# Editing a minibinder against a Rhodococcus Siphovirus-type tail protein

The target is the Siphovirus-type tail component C-terminal domain-containing protein from Rhodococcus.

Target sequence (possibly a single domain): MSAIALKYGAFDLQTDKITTTDTDVYSPPKNNVQADKLAGADGAVIVKTNFEPKTFTVAGRIRGSTREETEKLIDAFNTAMMQPNQAFDIARSGDIRRYVSTAQGIIISTSGHNTAGFSVDFMCPTGVASDTYNTALLSPSNVATSTASLGVTVGGTYQAEPVIKLKINTLTGGTAKRITVTNGSTMRGVSVTRNWAAGDTIEIDCLRKTIFVNSVPTDYLGQFPVWVVGPGVIAYSDDFTARDVTIESIYVRRWL

Starting binder: SMTAEEWRRLYERLKRRLNRAMEKLMRLYEEGGDERDIEMYKMVVETVEEMMDYVMERKEAAR

Backbone model:
């Protein structure tokens, strides 16, 4: 079993000289419940939920071999904690989960000859963690019909906002035509209309909400789709006369 | 009664116990272990750290 990953940026919060004992980073973010009062009714109804930014605390001790070493470790600790928007990495279920976070409150207290206590509050605006690597959502698949439904399965414990890549291998009738990609279950999707040619590439980034055609930012219509955890469908359509298009997708699994 | 070197050796023994307890505690966090087990190992770690602080004070006083 490898040593626990508990890091803020490049700074390791668990070493032979830094002991982390108290943390709630493993807890999920709070569910933000909103309620409205209806006219003429008692009480309220819940109209939406969303997650608040995740906040968590890491506390423990810094312990050098001498008082001088401990003071140097405190300086290094404080320097690292002042860096904003760092990867906060934890080990979970045999893998690394990353919360992009910023340290907000830093408390250092002396507690012995060579020991200082620390407590740091962190805030992760998205409230969710991600893997540190891409996962295939859809292996390269060829489509020769004007519509196709491509089955996928989303892992993790939170919804996916994938990258969907298309390559037009062959094409007939692509002038002023539309390609549409949707979530087959929700009908949410984006479309791009242009003069298409064989060799064109399309990259739809559902997380960053961008579309690039041949590596050039490109306008679109619609709303970027999201896929919930579990089975789902990537739905492709066009109004070409004939086509052979390779479709593939990658994402980063996300965790509560 | 004890020399600084004897205190230092006790400190090193406590440090090895601390490392073992920490390894267990962090594995519990990683695996989503029982909250009661997590709390028990946090208490073990805290207790060993208090003993290490005392032993260090005694070592420095014996110099």
């Amino acid at each position: 079993m490898s040593a626990i990953a508990l890091k803020y940026g490049a700074f390791d919060l668990q070493t032979d000289k830094i002991t982390t004992t108290d943390t709630d980073v493993y807890s999920p973010p709070k569910n933000n419940v909103q309620a409205d009062k209806l006219a003429g009714a008692d009480g309220a109804v819940i109209v939406k939920t969303n997650f608040e930014p995740k906040t968590f605390t890491v506390a423990g001790r810094i312990r050098g071999s001498t008082r001088e070493e401990t003071e140097k470790l405190i300086d290094a600790f404080n320097t690292a904690m002042m860096q904003p928007n760092q990867a906060f990495d934890i080990a979970r279920s045999g893998d690394i989960r990353r919360y992009v976070s910023t340290a907000q409150g830093i408390i250092i207290s002396t507690s012995g000859h060579n020991t200082a206590g620390f407590s740091v509050d962190f805030m992760c605006p998205t409230g969710v963690a991600s893997d540190t690597y891409n996962t295939a959502l859809l292996s390269p698949s060829n489509v020769a019909t004007s519509t196709a439904s491509l089955g996928v399965t989303v892992g993790g414990t939170y919804q996916a906002e994938p990258v969907i890549k298309l390559k037009i291998n062959t094409l007939t009738g692509g002038t002023a035509k539309r390609i549409t990609v949707t979530n087959g279950s929700t009908m949410r999707g984006v479309s791009v209309t242009r003069n298409w040619a064989a060799g064109d590439t399309i990259e739809i980034d559902c997380l960053r909400k961008t579309i690039f055609v041949n590596s050039v930012p490109t306008d679109y219509l619609g709303q970027f789709p999201v896929w919930v955890v579990g089975p789902g469908v990537i739905a492709y359509s066009d109004d070409f006369t004939a086509r052979d298009v390779t479709i593939e997708s990658i994402y980063v699994r996300r965790w509560l | 009664s004890m020399t600084a070197e004897e205190w230092r050796r006790l400190y090193e023994r406590l440090k090895r116990r601390l490392n073992r307890a920490m390894e267990k505690l962090m594995r519990l966090y990683e695996e989503g272990g029982d909250e009661r087990d997590i709390e028990m190992y946090k208490m073990v770690v805290e207790t060993v750290e208090e003993m290490m602080d005392y032993v260090m004070e005694r070592k420095e006083a014996a110099r």

Nothing here rests on measurement: every structure and every effect on binding is a computed prediction.

## Methionine 22 to tyrosine, leucine 25 to alanine, methionine 26 to tryptophan and glutamate 30 to alanine

Q: Do these four edits to the binder leave binding intact?

A: No, they are predicted to impair it severely. In the starting binder's first helix, Met22 rests on target Thr19 and Thr20, Leu25 on target Thr21, Met26 on target Ile4 and Glu30 on target Ala91. The candidate cannot be placed reliably on the target. The rings may crowd the interface while the alanines leave gaps, but no single edit can be blamed. The starting design remains the current lead.

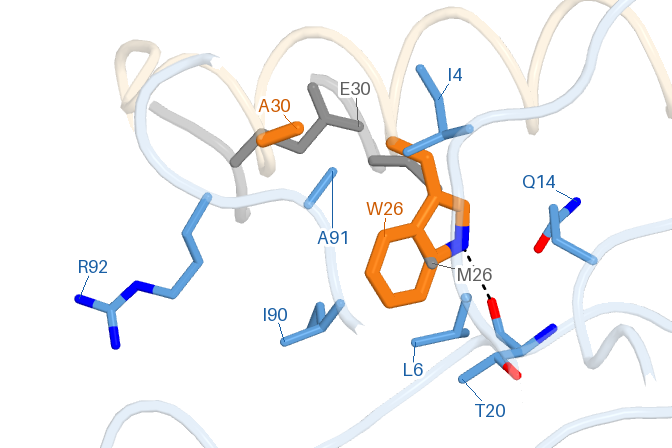
Methionine 26 to tryptophan and glutamate 30 to alanine, with old side chains in gray, new ones in orange and target residues, including Ile4, Thr20 and Ala91, in blue. The close-ups each come from a single predicted structure, whose polar contacts are dashed; the description keeps to bonds found in a majority of the models.

## Glutamate 57 to tyrosine

Q: What does this edit in the second helix do to the interaction with the target?

A: It loosens the predicted interaction sharply. Binder Glu57 has no consistent partner on the target, yet with tyrosine there, no trustworthy complex emerges. The contacts do not explain the loss.

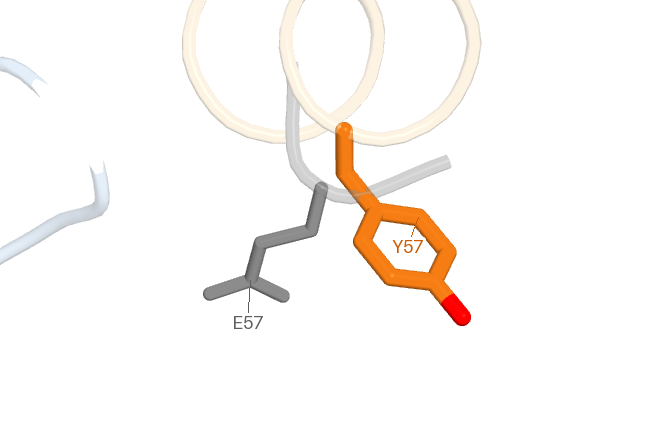
Glutamate 57 to tyrosine, with no target residue near enough to draw.

## Glutamate 49 to tyrosine, methionine 52 to aspartate, methionine 56 to glutamine and glutamate 60 to serine

Q: Is this candidate worse at binding than the current lead?

A: Yes, it is predicted to be far worse. In the current lead, Glu49 lies against target Arg61 and forms a salt bridge with target Arg63, which binder Met52 also touches. Binder Met56 covers target His113 and Asn114, and binder Glu60 meets the same histidine. The candidate's placement is uncertain, perhaps because it gives up a charge pair and methionine packing at once.

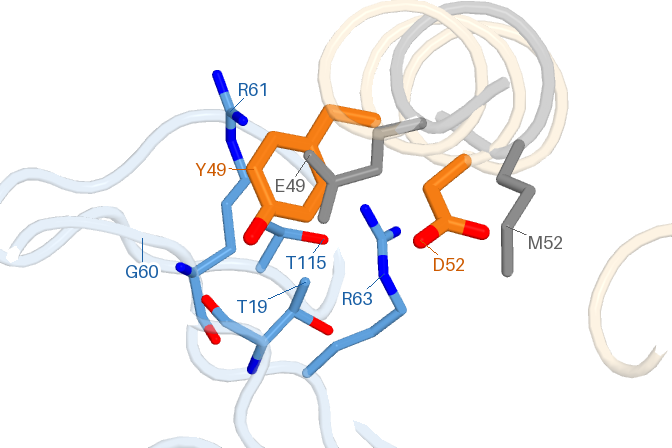
Glutamate 49 to tyrosine and methionine 52 to aspartate, overlaid on the earlier design's pose near target Arg61 and Arg63.

## Tyrosine 29 to phenylalanine

Q: Does removing this hydroxyl leave binding intact?

A: No, modelled binding suffers badly. Binder Tyr29 hydrogen-bonds to the backbone of target Thr21 and leans on target Thr23 and Tyr26. Phenylalanine keeps the ring but cannot make that bond. The candidate has no convincing bound position, suggesting that the hydroxyl helps anchor this design.

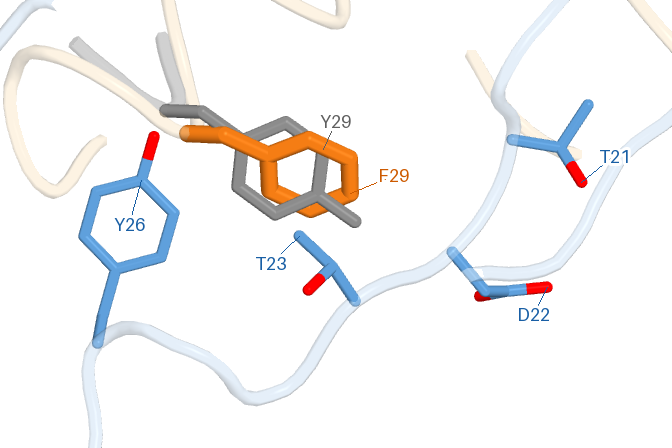
Tyrosine 29 to phenylalanine, beside target Thr21, Thr23 and Tyr26.

## Methionine 56 to asparagine

Q: What does asparagine here do to the interaction?

A: It greatly weakens the computed interaction. Binder Met56 lies across target His113 and Asn114, and the shorter, polar asparagine probably cannot replace that packing. The candidate docks too uncertainly to confirm this.

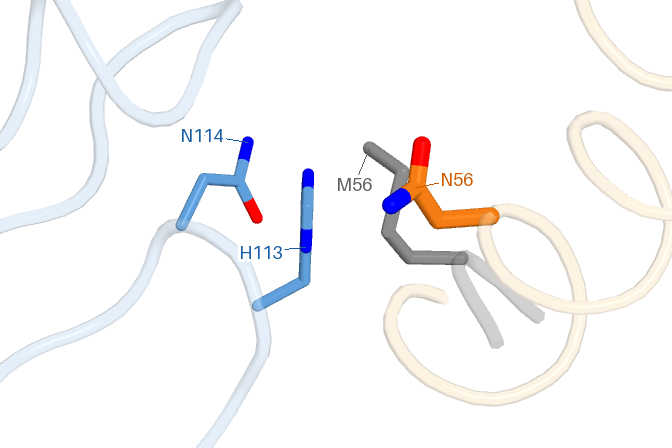
Methionine 56 to asparagine, near target His113 and Asn114.

## Glutamate 30 to aspartate

Q: Is the Asp30 candidate a worse binder than the current lead?

A: Yes, by a wide predicted margin. Binder Glu30 touches target Ala91. Aspartate keeps the charge but is one carbon shorter, so reach may matter, although there is no dependable complex to inspect. The starting design is still the current lead.

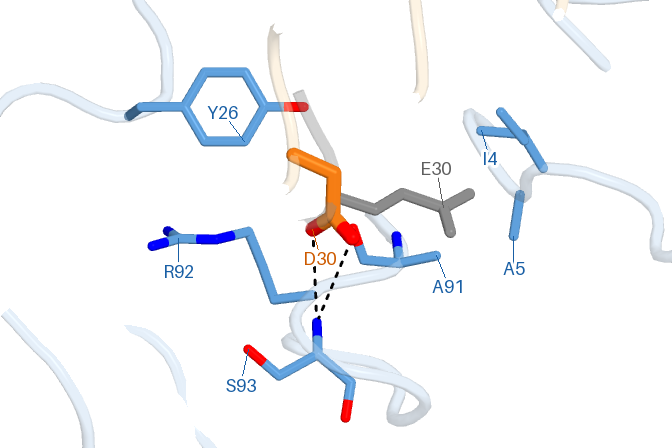
Glutamate 30 to aspartate, near target Ala91, Arg92 and Ser93.

## Methionine 22 to leucine

Q: Does leucine at this position leave binding intact?

A: Yes, and it improves predicted binding greatly. Binder Met22 contacts Thr19 and Thr20 on a target strand, whereas Leu22 touches only Thr19, so added contacts here do not explain the gain. Leucine is similarly hydrophobic but less flexible, and may settle against the strand more easily. This candidate becomes the current lead.

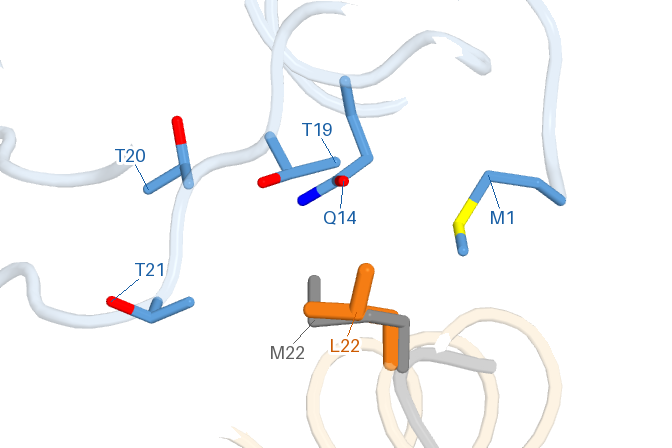
Methionine 22 to leucine, beside target Thr19, Thr20 and Thr21.

## Asparagine 19 to proline, glutamate 23 to proline, glutamate 49 to aspartate and glutamate 60 to lysine

Q: What do these edits together do to the interaction?

A: They are expected to loosen it drastically. Binder Asn19 and Glu23 make no lasting contact, while binder Glu49 rests on target Arg61 and binder Glu60 on target His113. The candidate has no clear binding mode. Prolines disrupt helical hydrogen bonding, so damage to the first helix is plausible, though the other edits may contribute.

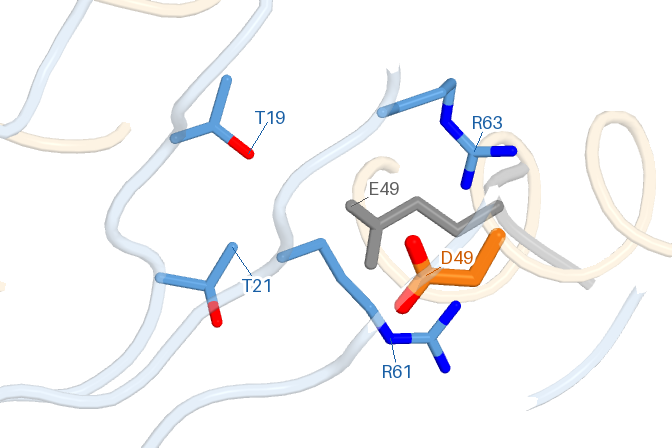
Glutamate 49 to aspartate, overlaid on the earlier design's pose near target Thr19, Arg61 and Arg63.

## Glutamate 50 to aspartate

Q: Does the Asp50 candidate bind worse than the current lead?

A: No, it is predicted to bind better. Binder Glu50 has no regular partner, but Asp50 forms a salt bridge with target Arg61. Next door, binder Glu49 gains a hydrogen bond to target Thr19. The shorter acid seems to hold its charge in a better place for the arginine. Asp50 joins Leu22 in the current lead.

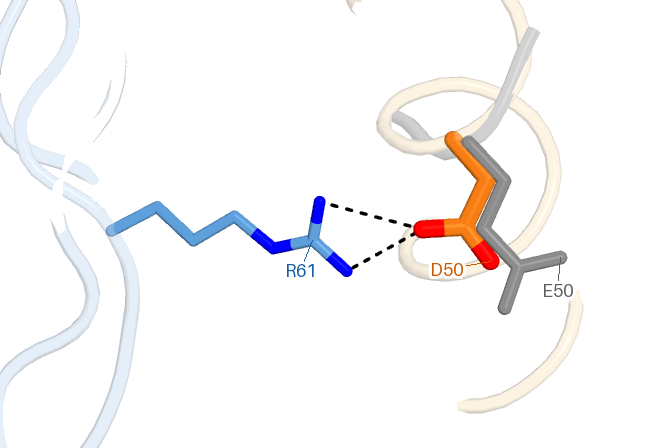
Glutamate 50 to aspartate, beside target Arg61.

## Tyrosine 29 to phenylalanine, with Leu22 and Asp50 in place

Q: Does this edit leave binding intact in the updated binder?

A: No, predicted binding again falls steeply. Binder Tyr29 now hydrogen-bonds to the backbone of target Thr21 and Thr23, and sits against target Thr23 and Tyr26. Phe29 retains only the contact with target Tyr26, which supports an anchoring role for the hydroxyl in this setting.

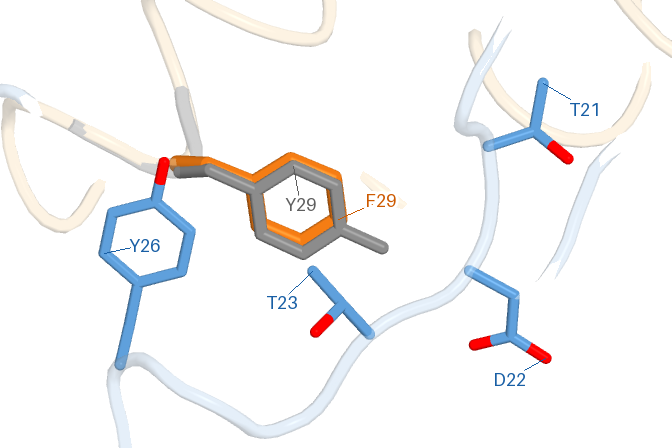
Tyrosine 29 to phenylalanine, with target Thr21, Asp22, Thr23 and Tyr26.

## Glutamate 57 to tyrosine, with Leu22 and Asp50 in place

Q: What does this edit do to the interaction now?

A: It loosens the modelled interaction. In the current lead, Glu57 hydrogen-bonds to the backbone of target His113, whereas Tyr57 only grazes that residue. Trading a hydrogen bond for a glancing touch probably accounts for the decline.

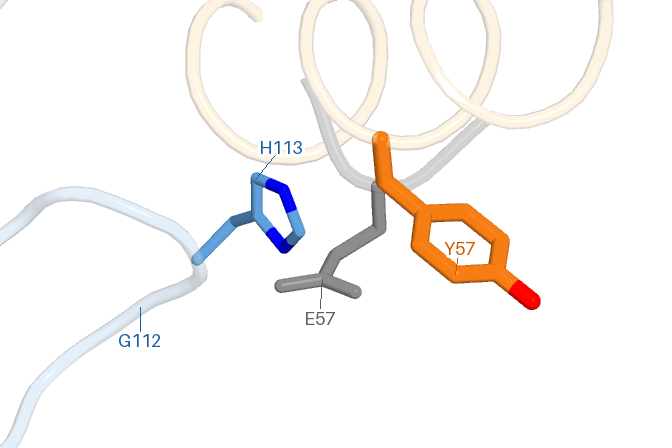
Glutamate 57 to tyrosine, near target Gly112 and His113.

## Methionine 26 to phenylalanine, tyrosine 29 to phenylalanine, glutamate 49 to leucine and glutamate 57 to tyrosine

Q: Is this combination worse at binding than the current lead?

A: No, its predicted binding is better. Binder Met26 touches target Gln14, whereas Phe26 nestles among target Ile4, Leu6, Thr20 and Tyr26, a largely hydrophobic patch suited to a ring. Binder Phe29 loses tyrosine's backbone hydrogen bonds but lies against target Asp22, Thr23 and Tyr26.

Binder Leu49 gives up glutamate's hydrogen bonds and salt bridges around target Thr19, Arg61 and Arg63, and instead presses against those residues, presumably their nonpolar portions. Binder Tyr57 rests on target His113 in place of bonding to its backbone.

Elsewhere, binder Tyr11 moves its hydrogen bond from target Asn114 to Arg63, and binder Glu46 gains a hydrogen bond to target Thr21 and a salt bridge with target Arg61. Binder Leu25 and Glu30 let go of target Thr21 and Ala91, respectively.

Phe29 and Tyr57 each hurt the binder alone, so Phe26, Leu49 or both may offset their cost or change how they fit. No candidate separates these possibilities. All four edits pass into the current lead.

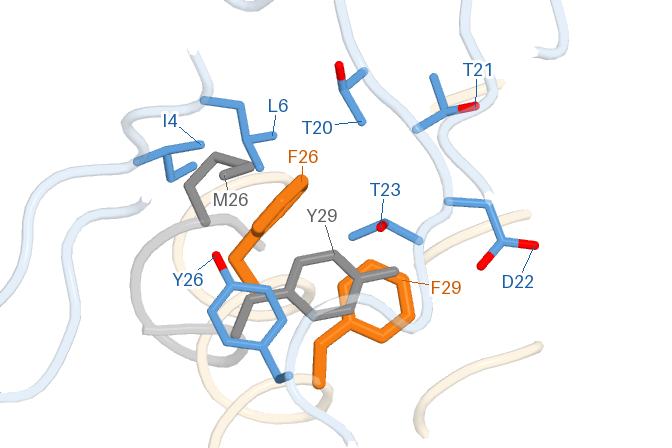
Tyrosine 29 to phenylalanine and methionine 26 to phenylalanine, among target Ile4, Leu6, Thr23 and Tyr26.

## Glutamate 23 to methionine

Q: Does methionine here leave binding intact?

A: Yes, predicted binding is essentially untouched. Binder Glu23 just brushes target Ile4, while Met23 settles against target Ala3 and Ile4. The added packing brings no clear benefit, and the edit is not kept.

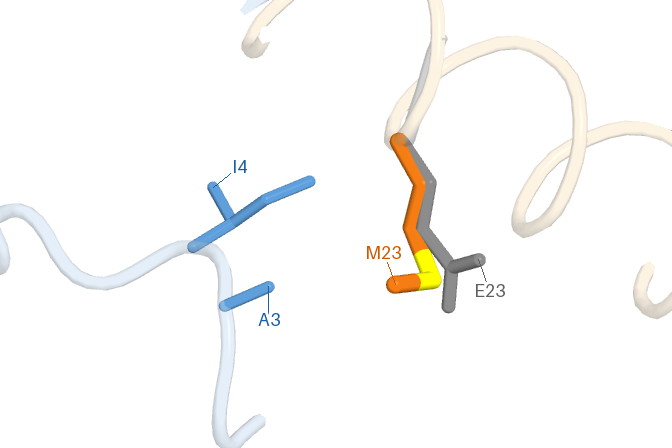
Glutamate 23 to methionine, beside target Ala3 and Ile4.

## Aspartate 53 to valine

Q: What does valine at this position do to the interaction?

A: It is predicted to loosen it severely. Binder Asp53 tucks against Gly112 and His113 in a target loop and hydrogen-bonds to the backbone of target His113 and Asn114. Valine's side chain cannot form those bonds, which may be why no reliable complex appears.

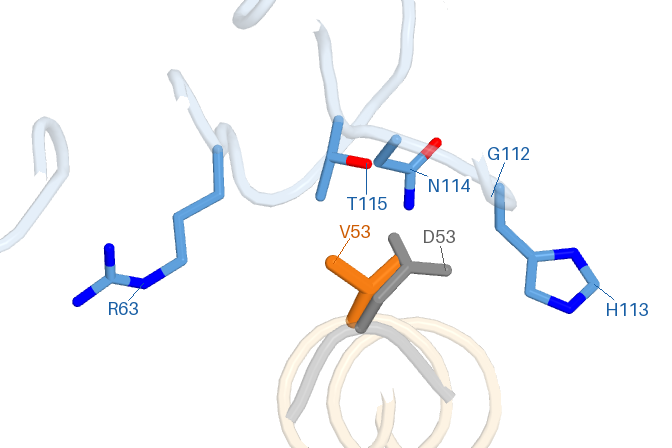
Aspartate 53 to valine, overlaid on the earlier design's pose near target Gly112, His113 and Asn114.

## Aspartate 53 to leucine

Q: Is the Leu53 candidate worse at binding than the current lead?

A: Yes, its computed binding is far worse. Leucine also removes binder Asp53's hydrogen bonds to the target loop, and the candidate's placement is unresolved. Since leucine suits helices better than valine does, the missing carboxylate is the likelier shared cause. Asp53 stays.

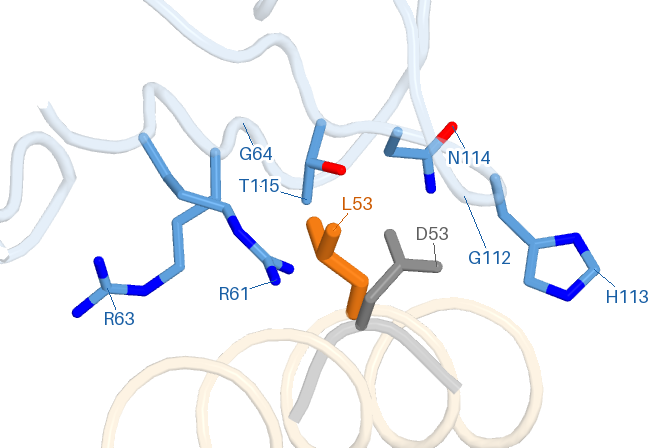
Aspartate 53 to leucine, overlaid on the earlier design's pose near target Arg63, His113 and Asn114.

## The final design and what the target favors

The best design carries Leu22, Phe26, Phe29, Leu49, Asp50 and Tyr57. It is predicted to bind far better than the start, and its interface is modelled with confidence.

Final binder: SMTAEEWRRLYERLKRRLNRALEKLFRLFEEGGDERDIEMYKMVVETVLDMMDYVMYRKEAAR

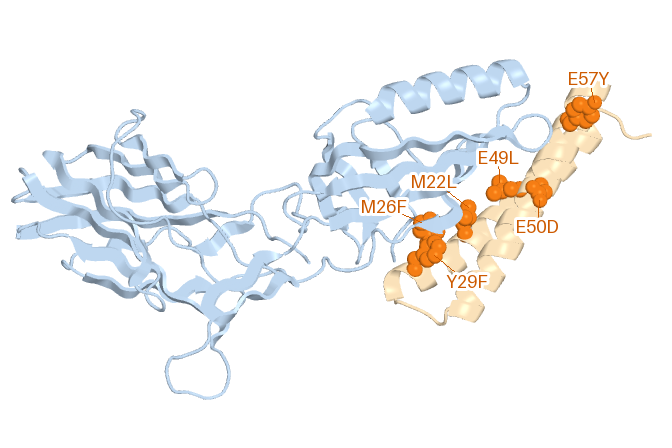
The final complex, with the target in pale blue, the binder in pale orange and side chains that differ from the start as orange spheres.

On the binder's first helix, the predictions favor hydrophobic packing: leucine at 22 against target Thr19 and, as part of a combination, aromatic rings at 26 and 29 around target Tyr26.

On the second helix, they favor well-placed acids: Asp50 and Glu46 for target Arg61, and Asp53 for the backbone of target His113 and Asn114. Binder Leu49 and Tyr57 add packing, though they too are supported only in combination. Binder Lys15 and Lys42 pair with target Asp16 and Asp22, respectively, but their importance is untested.

The predictions argue against hydrophobic replacements for binder Asp53, against introducing Phe29 or Tyr57 alone and, less directly, against prolines in the first helix. In the starting binder, they also disfavor aspartate at 30 and asparagine at 56, where the longer glutamate and methionine do much better.